Client: The target is an ASCH domain protein, with this sequence: MQRIEFVQPGELRDRIIASVLSGKKTATSRLAAIFDLEQKEISKPGDRYEVVDSNGSVAGIIEIDEVRIMPLADVGEDVSSAEGGFFEGIEDWRRVHVQGWQSYAAAIQGATSDPNWSITDDTPVVVRFFHLVE

The starting nanobody, numbered sequentially, is: QVQLVESGGGLVQAGGSLRLSCAASGFTQSPIIMYWYRQAPGKEREWVAAIARDGSVTEYADSVKGRFTISRDNAKNTVYLQMNSLKPEDTAVYYCYVFRLGQYWGQGTQVTVSA

A model of the two together, with the target as the first chain:
Amino acid sequence: MQRIEFVQPGELRDRIIASVLSGKKTATSRLAAIFDLEQKEISKPGDRYEVVDSNGSVAGIIEIDEVRIMPLADVGEDVSSAEGGFFEGIEDWRRVHVQGWQSYAAAIQGATSDPNWSITDDTPVVVRFFHLVE
Amino acid sequence: QVQLVESGGGLVQAGGSLRLSCAASGFTQSPIIMYWYRQAPGKEREWVAAIARDGSVTEYADSVKGRFTISRDNAKNTVYLQMNSLKPEDTAVYYCYVFRLGQYWGQGTQVTVSA
């Protein structure tokens, strides 16, 4: 069974996991380019992931319900509402994700030898909707 | 050397169908996602559809949903766009796009839908 890790271990991960376990967080978003960099298949409906806590233990299991691939600009309020209560609307969601994804921008720039590659409105994003398996 | 070569464009009457193909070559590892974009005269290039490598996830722009179908043949490293119920508004140059250790665009194929 595949594993999913939300951010680095610590307080933020613990809050995200709590939101997953309560059912408040039912979606997660990732740059599509990261799947290609890692040569990992896009998630599909029915895939299950072990949710890893800050101690490296399994905190729960999620099952993928829906996967969308869309430009960053097309991500809407249904996604921001599903991402666990951390965002005040889609504009806050977009700002936080673009900022947080800057660390991946450096990896992508290196891998493509394009120092000007950046996240734009047209940048593909993978959104995965899920539920906690009970 | 990476190449993306589109084919299947042409002139068609409204309500008609076309099937576009894009053959990708020169990749040492196959792209995880393949995309179609289009650009109408005087407009910005817009995303049309995307497909994951195993074909299990597909997505479409709202303007083409229900009329266009993206598919993929990994043995031929080729992505297809079946376009049905074509409208004059679908008139554009259609491009395939791949991100795989770089951004790669085909040269495009013209689709013209007459009223």

Consultant: All structures and binding effects discussed here are computed predictions, not measurements.

Client: What happens with S30→L and A52→F in the nanobody?

Consultant: The pair is predicted to be strongly deleterious, so the start remains the running best. S30 in CDR1 only grazes target Q39, while A52 in CDR2 rests against target I42. The variant has no reliable modelled placement. A phenyl ring may be too large where a methyl group fits, but the two effects cannot be separated.

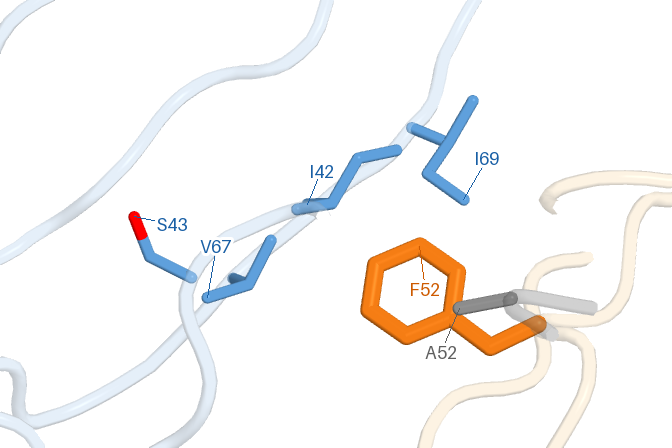
A52→F near target I42, S43, V67 and I69, with the old side chain gray, the new one orange and target residues blue. Here and below, any dashes link polar atoms that lie close in one sampled model; the text goes by what most predictions agree on, which may be fewer bonds.

Client: What about Q29→L with D54→W?

Consultant: That is expected to hurt badly. Q29 in CDR1 lies against target Q39, and D54 in CDR2 sits near the like-charged target E41. Removing that repulsion sounds attractive, yet no dependable complex emerges. Hydrophobic side chains may suit these polar surroundings poorly.

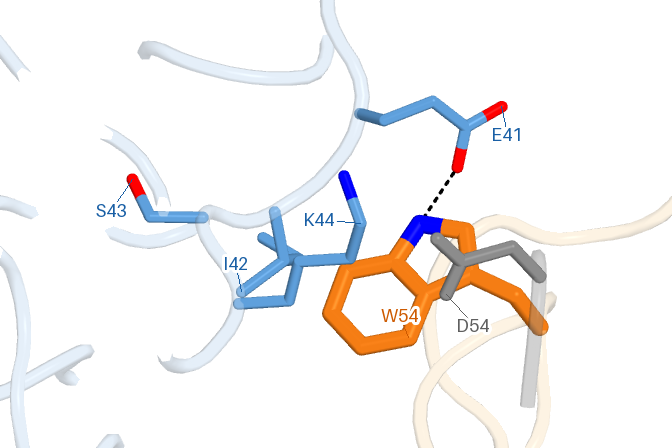
D54→W beside target E41, I42, S43 and K44.

Client: And I32→R with L101→K?

Consultant: This variant is predicted to be deleterious. I32 in CDR1 nestles among target F35, D36, Q39 and I42, whereas L101 in CDR3 only skims the surface. The new binding arrangement is uncertain, but a long, charged arginine plausibly fits badly in that partly hydrophobic spot.

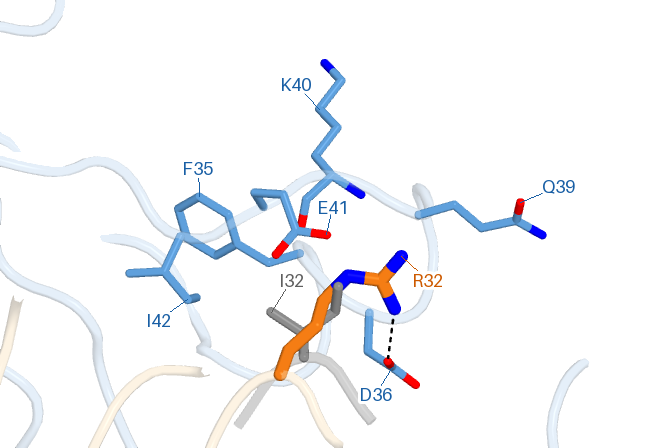
I32→R among target F35, D36, Q39 and I42.

Client: How does Q103→E fare?

Consultant: It is predicted to be strongly beneficial and becomes the running best. This CDR3 residue touches target W117 both before and after. Glutamate also brings a negative charge near target D114, normally a drawback, so the contacts do not explain the gain.

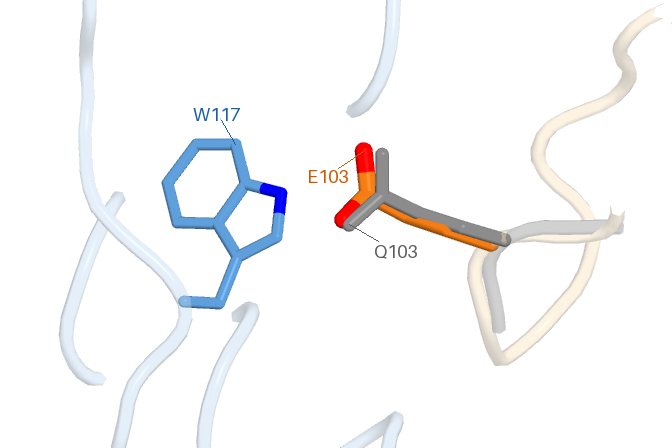
Q103→E next to target W117.

Client: What does adding I32→V and E59→D do?

Consultant: The combination is expected to help, and both mutations are carried forward. The smaller valine keeps the packing against target F35, D36, Q39 and I42. In CDR2, E59 already lies along target R68 and I69, but D59 adds a salt bridge to that arginine and a hydrogen bond to the isoleucine's backbone. Binder V57 also gains contact with target K44. The shorter acid seems better placed against this strand, although valine may contribute too.

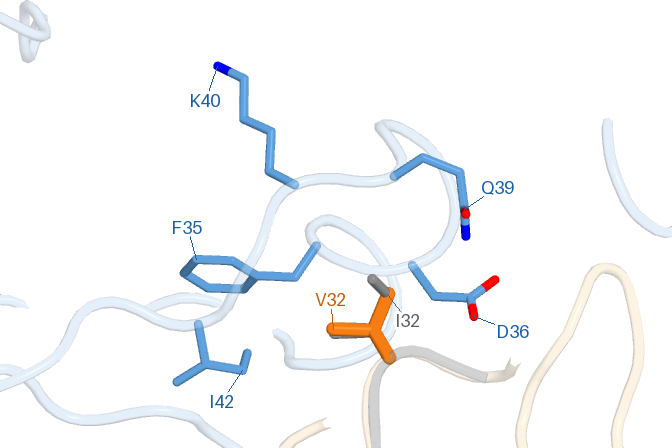
I32→V among target F35, D36, Q39, K40 and I42.

Client: What about D54→Q with V57→A?

Consultant: Together they are predicted to be deleterious. Q54 settles against target E41, which D54 only brushes. However, V57 in CDR2 contacts target K44, V67 and I69, and alanine reaches only V67. The lost packing may outweigh anything glutamine offers.

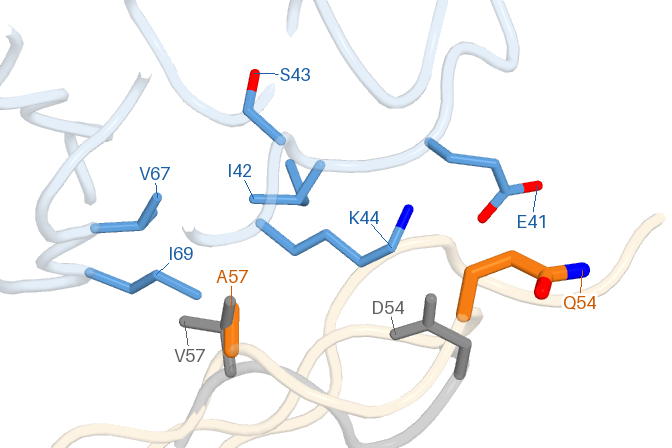
V57→A and D54→Q with target E41, K44, V67 and I69.

Client: And D54→G with Y104→D?

Consultant: This pair is predicted to be beneficial and joins the running best. D54 only grazes target E41 and K44, and glycine makes no lasting contact. Nor does position 104 in CDR3, before or after. Elsewhere, binder V32 and I33 gain backbone hydrogen bonds to target D36, and binder F99 reaches target A111. Meanwhile binder R100 loses its hold on target D36, and binder S56 its packing against target K44. Glycine may let its loop relax while removing an acid near target E41, but neither mutation can be credited alone.

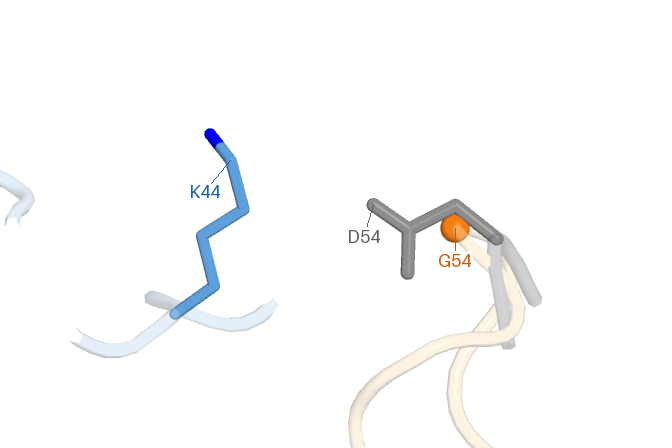
D54→G near target K44.

Client: What comes of Y35→R and S56→R?

Consultant: They are expected to hurt severely, and no convincing complex is modelled. In the running best, Y35 in CDR1 leans on target P124, and S56 in CDR2 just reaches target K44. Arginines would replace a favorable ring-against-proline contact and put positive charge near a lysine, and either could be responsible.

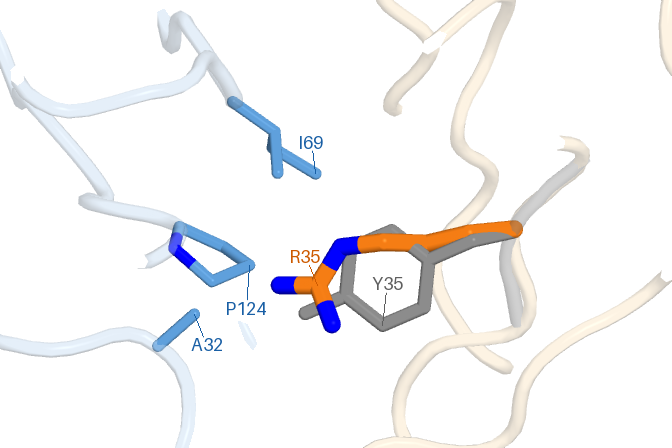
Y35→R, overlaid on the earlier design's pose, with target A32, I69 and P124.

Client: How about V32→Y by itself?

Consultant: It is predicted to be deleterious. Valine touches target F35, D36, Q39 and I42, while tyrosine keeps only D36. Binder Q29 also loses target Q39, and binder I33 and W47 lose target I69. The ring is probably too big for the site and displaces its neighbors.

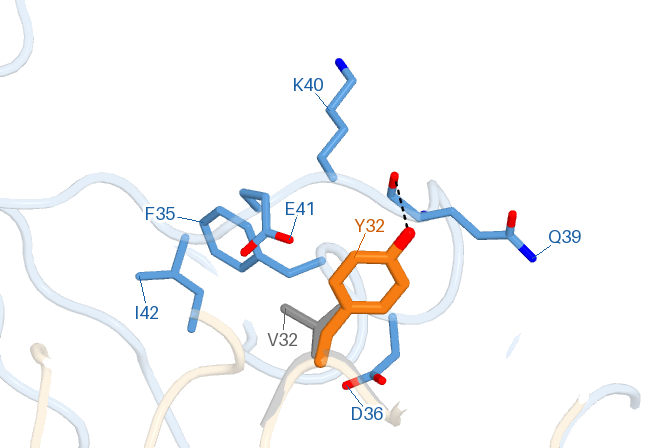
V32→Y among target F35, D36, Q39 and I42.

Client: And F99→N?

Consultant: That mutation is expected to hurt. F99 in CDR3 spans a largely hydrophobic, helical patch formed by target A33, D36, L37, I108, A111 and T112. Asparagine retains only A33 and D36, forming a hydrogen bond to the latter, while binder I33 loses its backbone bond to the same residue. The new polar contact apparently cannot replace the ring's broad coverage.

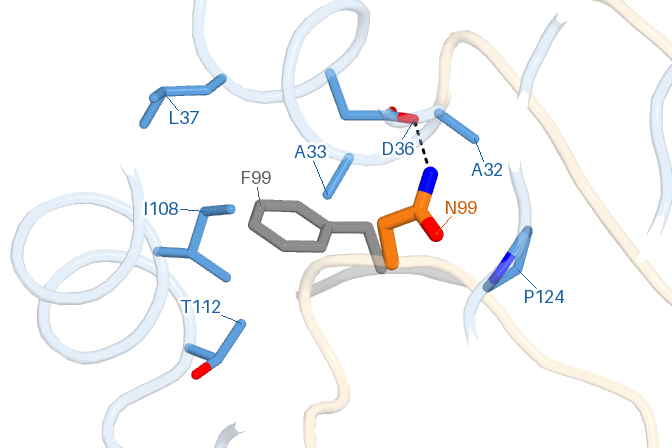
F99→N with target A33, D36, L37, I108 and T112.

Client: What happens with Q29→W and R53→T?

Consultant: The variant is predicted to be deleterious. Tryptophan contacts target Q39, as glutamine does. R53 in CDR2 forms a salt bridge with target E41 and a hydrogen bond with target Q39, whereas threonine makes no stable contact. Binder I33 again loses its backbone bond. Losing arginine's reach and charge is the likelier cause, though it is not isolated.

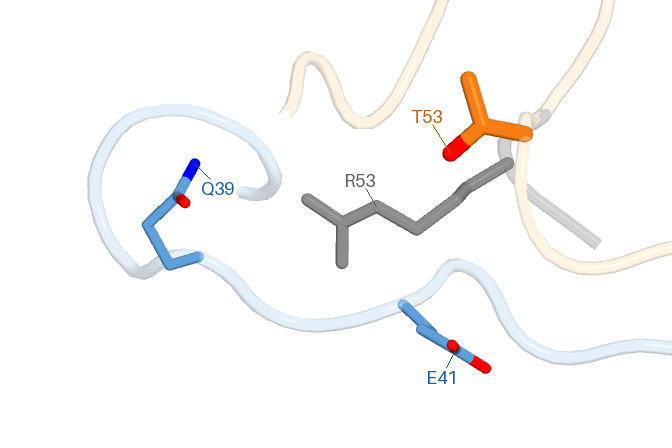
R53→T beside target Q39 and E41.

Client: What about S56→T with D59→Q?

Consultant: These are expected to hurt. Position 56 stays in marginal contact with target K44. Q59 keeps the packing and the hydrogen bond to the backbone of target I69, but being uncharged, it loses the salt bridge to target R68. Binder I33 and W47 also lose contacts with target D36 and I69, respectively. This suggests that the charge at 59 matters.

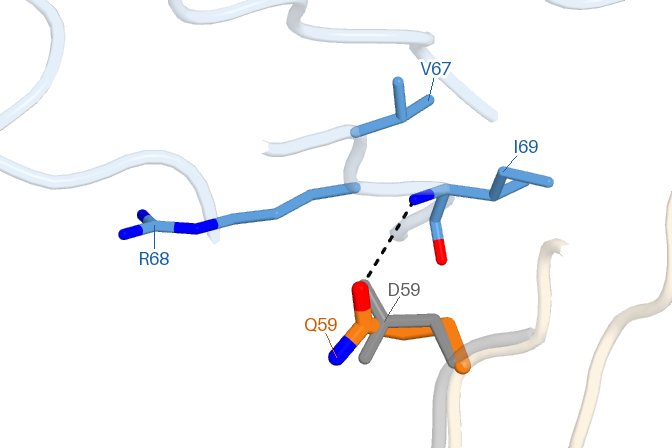
D59→Q along target V67, R68 and I69.

Client: And D59→N with G102→N?

Consultant: That pairing is predicted to be strongly deleterious. N59 resembles aspartate in shape and keeps the bond to the target backbone, but again the bridge to target R68 disappears, as does binder W47's contact with target I69. In CDR3, G102 grazes target T112 and N102 has no persistent contact. The contacts do not explain the larger penalty, though the loop may need glycine's flexibility.

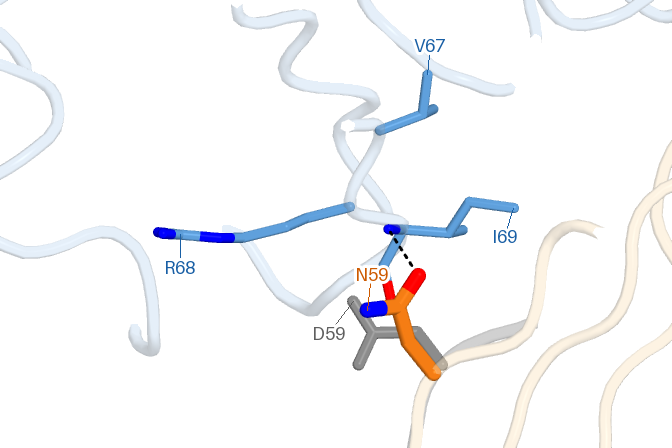
D59→N along target V67, R68 and I69.

Client: How do V32→H and F99→M fare?

Consultant: They are expected to hurt greatly, leaving no trustworthy placement. Both original residues pack extensively around target D36. Histidine is larger and more polar than valine, and methionine lacks phenylalanine's flat ring, so both sites may be disturbed at once.

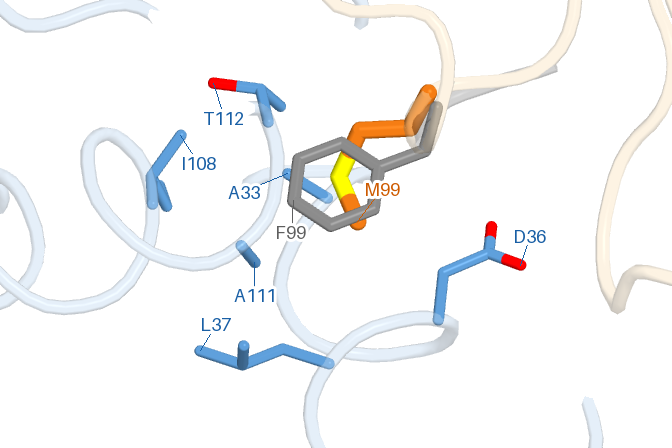
F99→M, overlaid on the earlier design's pose, with target A33, D36, L37, I108, A111 and T112.

Client: What about Y35→E with R100→N?

Consultant: The result is predicted to be strongly deleterious, with no well-defined complex. In the running best, R100 in CDR3 only skirts target D36, A111 and T112, while binder Y35 rests on target P124. Trading that ring for a charge is a plausible cause, but a role for R100 cannot be excluded.

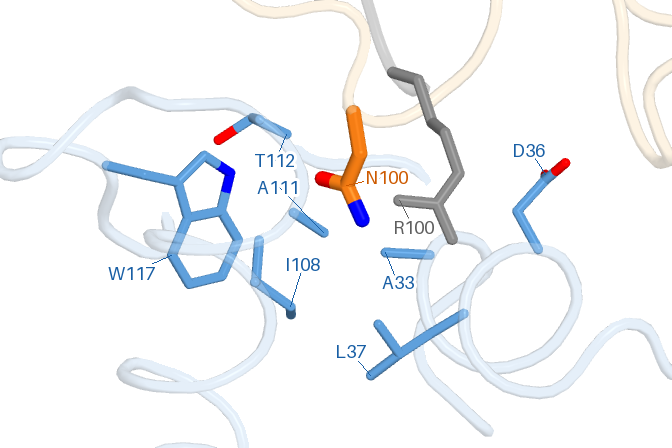
R100→N, overlaid on the earlier design's pose, with target D36, A111, T112 and W117.

Client: And V32→N with Y35→I?

Consultant: This variant is expected to hurt considerably. I35 still touches target P124. N32 hydrogen-bonds to target D36 and the backbones of target K40 and I42, but of valine's packing partners it keeps only I42. Binder Q29 and R53 lose their contacts with target Q39, and binder I33 its bond to target D36. Added hydrogen bonds seem a poor exchange for a snug fit, although losing the tyrosine may also count.

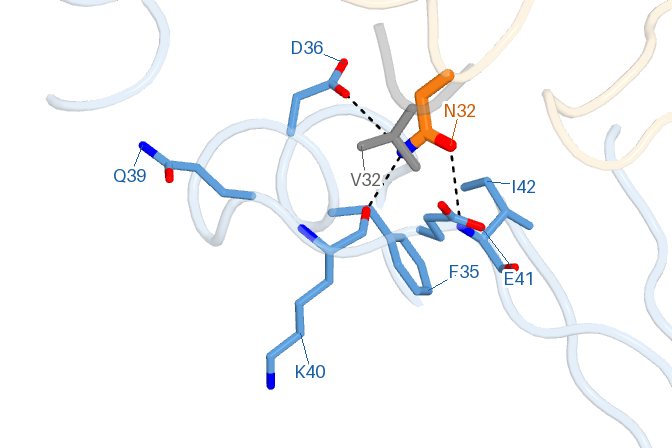
V32→N among target F35, D36, Q39, K40 and I42.

Client: Which design is best overall?

Consultant: The one carrying I32→V, D54→G, E59→D, Q103→E and Y104→D. Together these are predicted to be strongly beneficial relative to the start, and the interface is modelled with confidence. Its sequence is: QVQLVESGGGLVQAGGSLRLSCAASGFTQSPVIMYWYRQAPGKEREWVAAIARGGSVTDYADSVKGRFTISRDNAKNTVYLQMNSLKPEDTAVYYCYVFRLGEDWGQGTQVTVSA

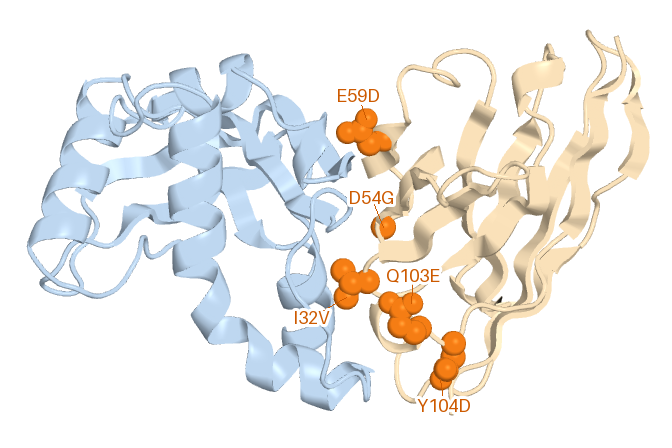
The whole final complex, with the target pale blue, the binder pale orange and side chains that differ from the start as orange spheres.

Client: So what does this target want from a binder?

Consultant: The predictions favor hydrophobic packing supported by well-placed charges. At binder position 32, that means a compact nonpolar side chain against target F35 and I42. At 99, it means phenylalanine across the helical patch around target L37 and I108. Binder I33 and W47 cover target I69, and evidence from paired mutations supports keeping A52 small, V57 hydrophobic and Y35 aromatic.

The favored charges are binder D59 facing target R68 and binder R53 facing target E41. The predictions also favor binder E103, and G54 together with D104, although direct contacts do not explain why. They argue against bulky or polar residues at 32, charges at 35, neutralizing either salt bridge, and giving up broad packing for extra hydrogen bonds.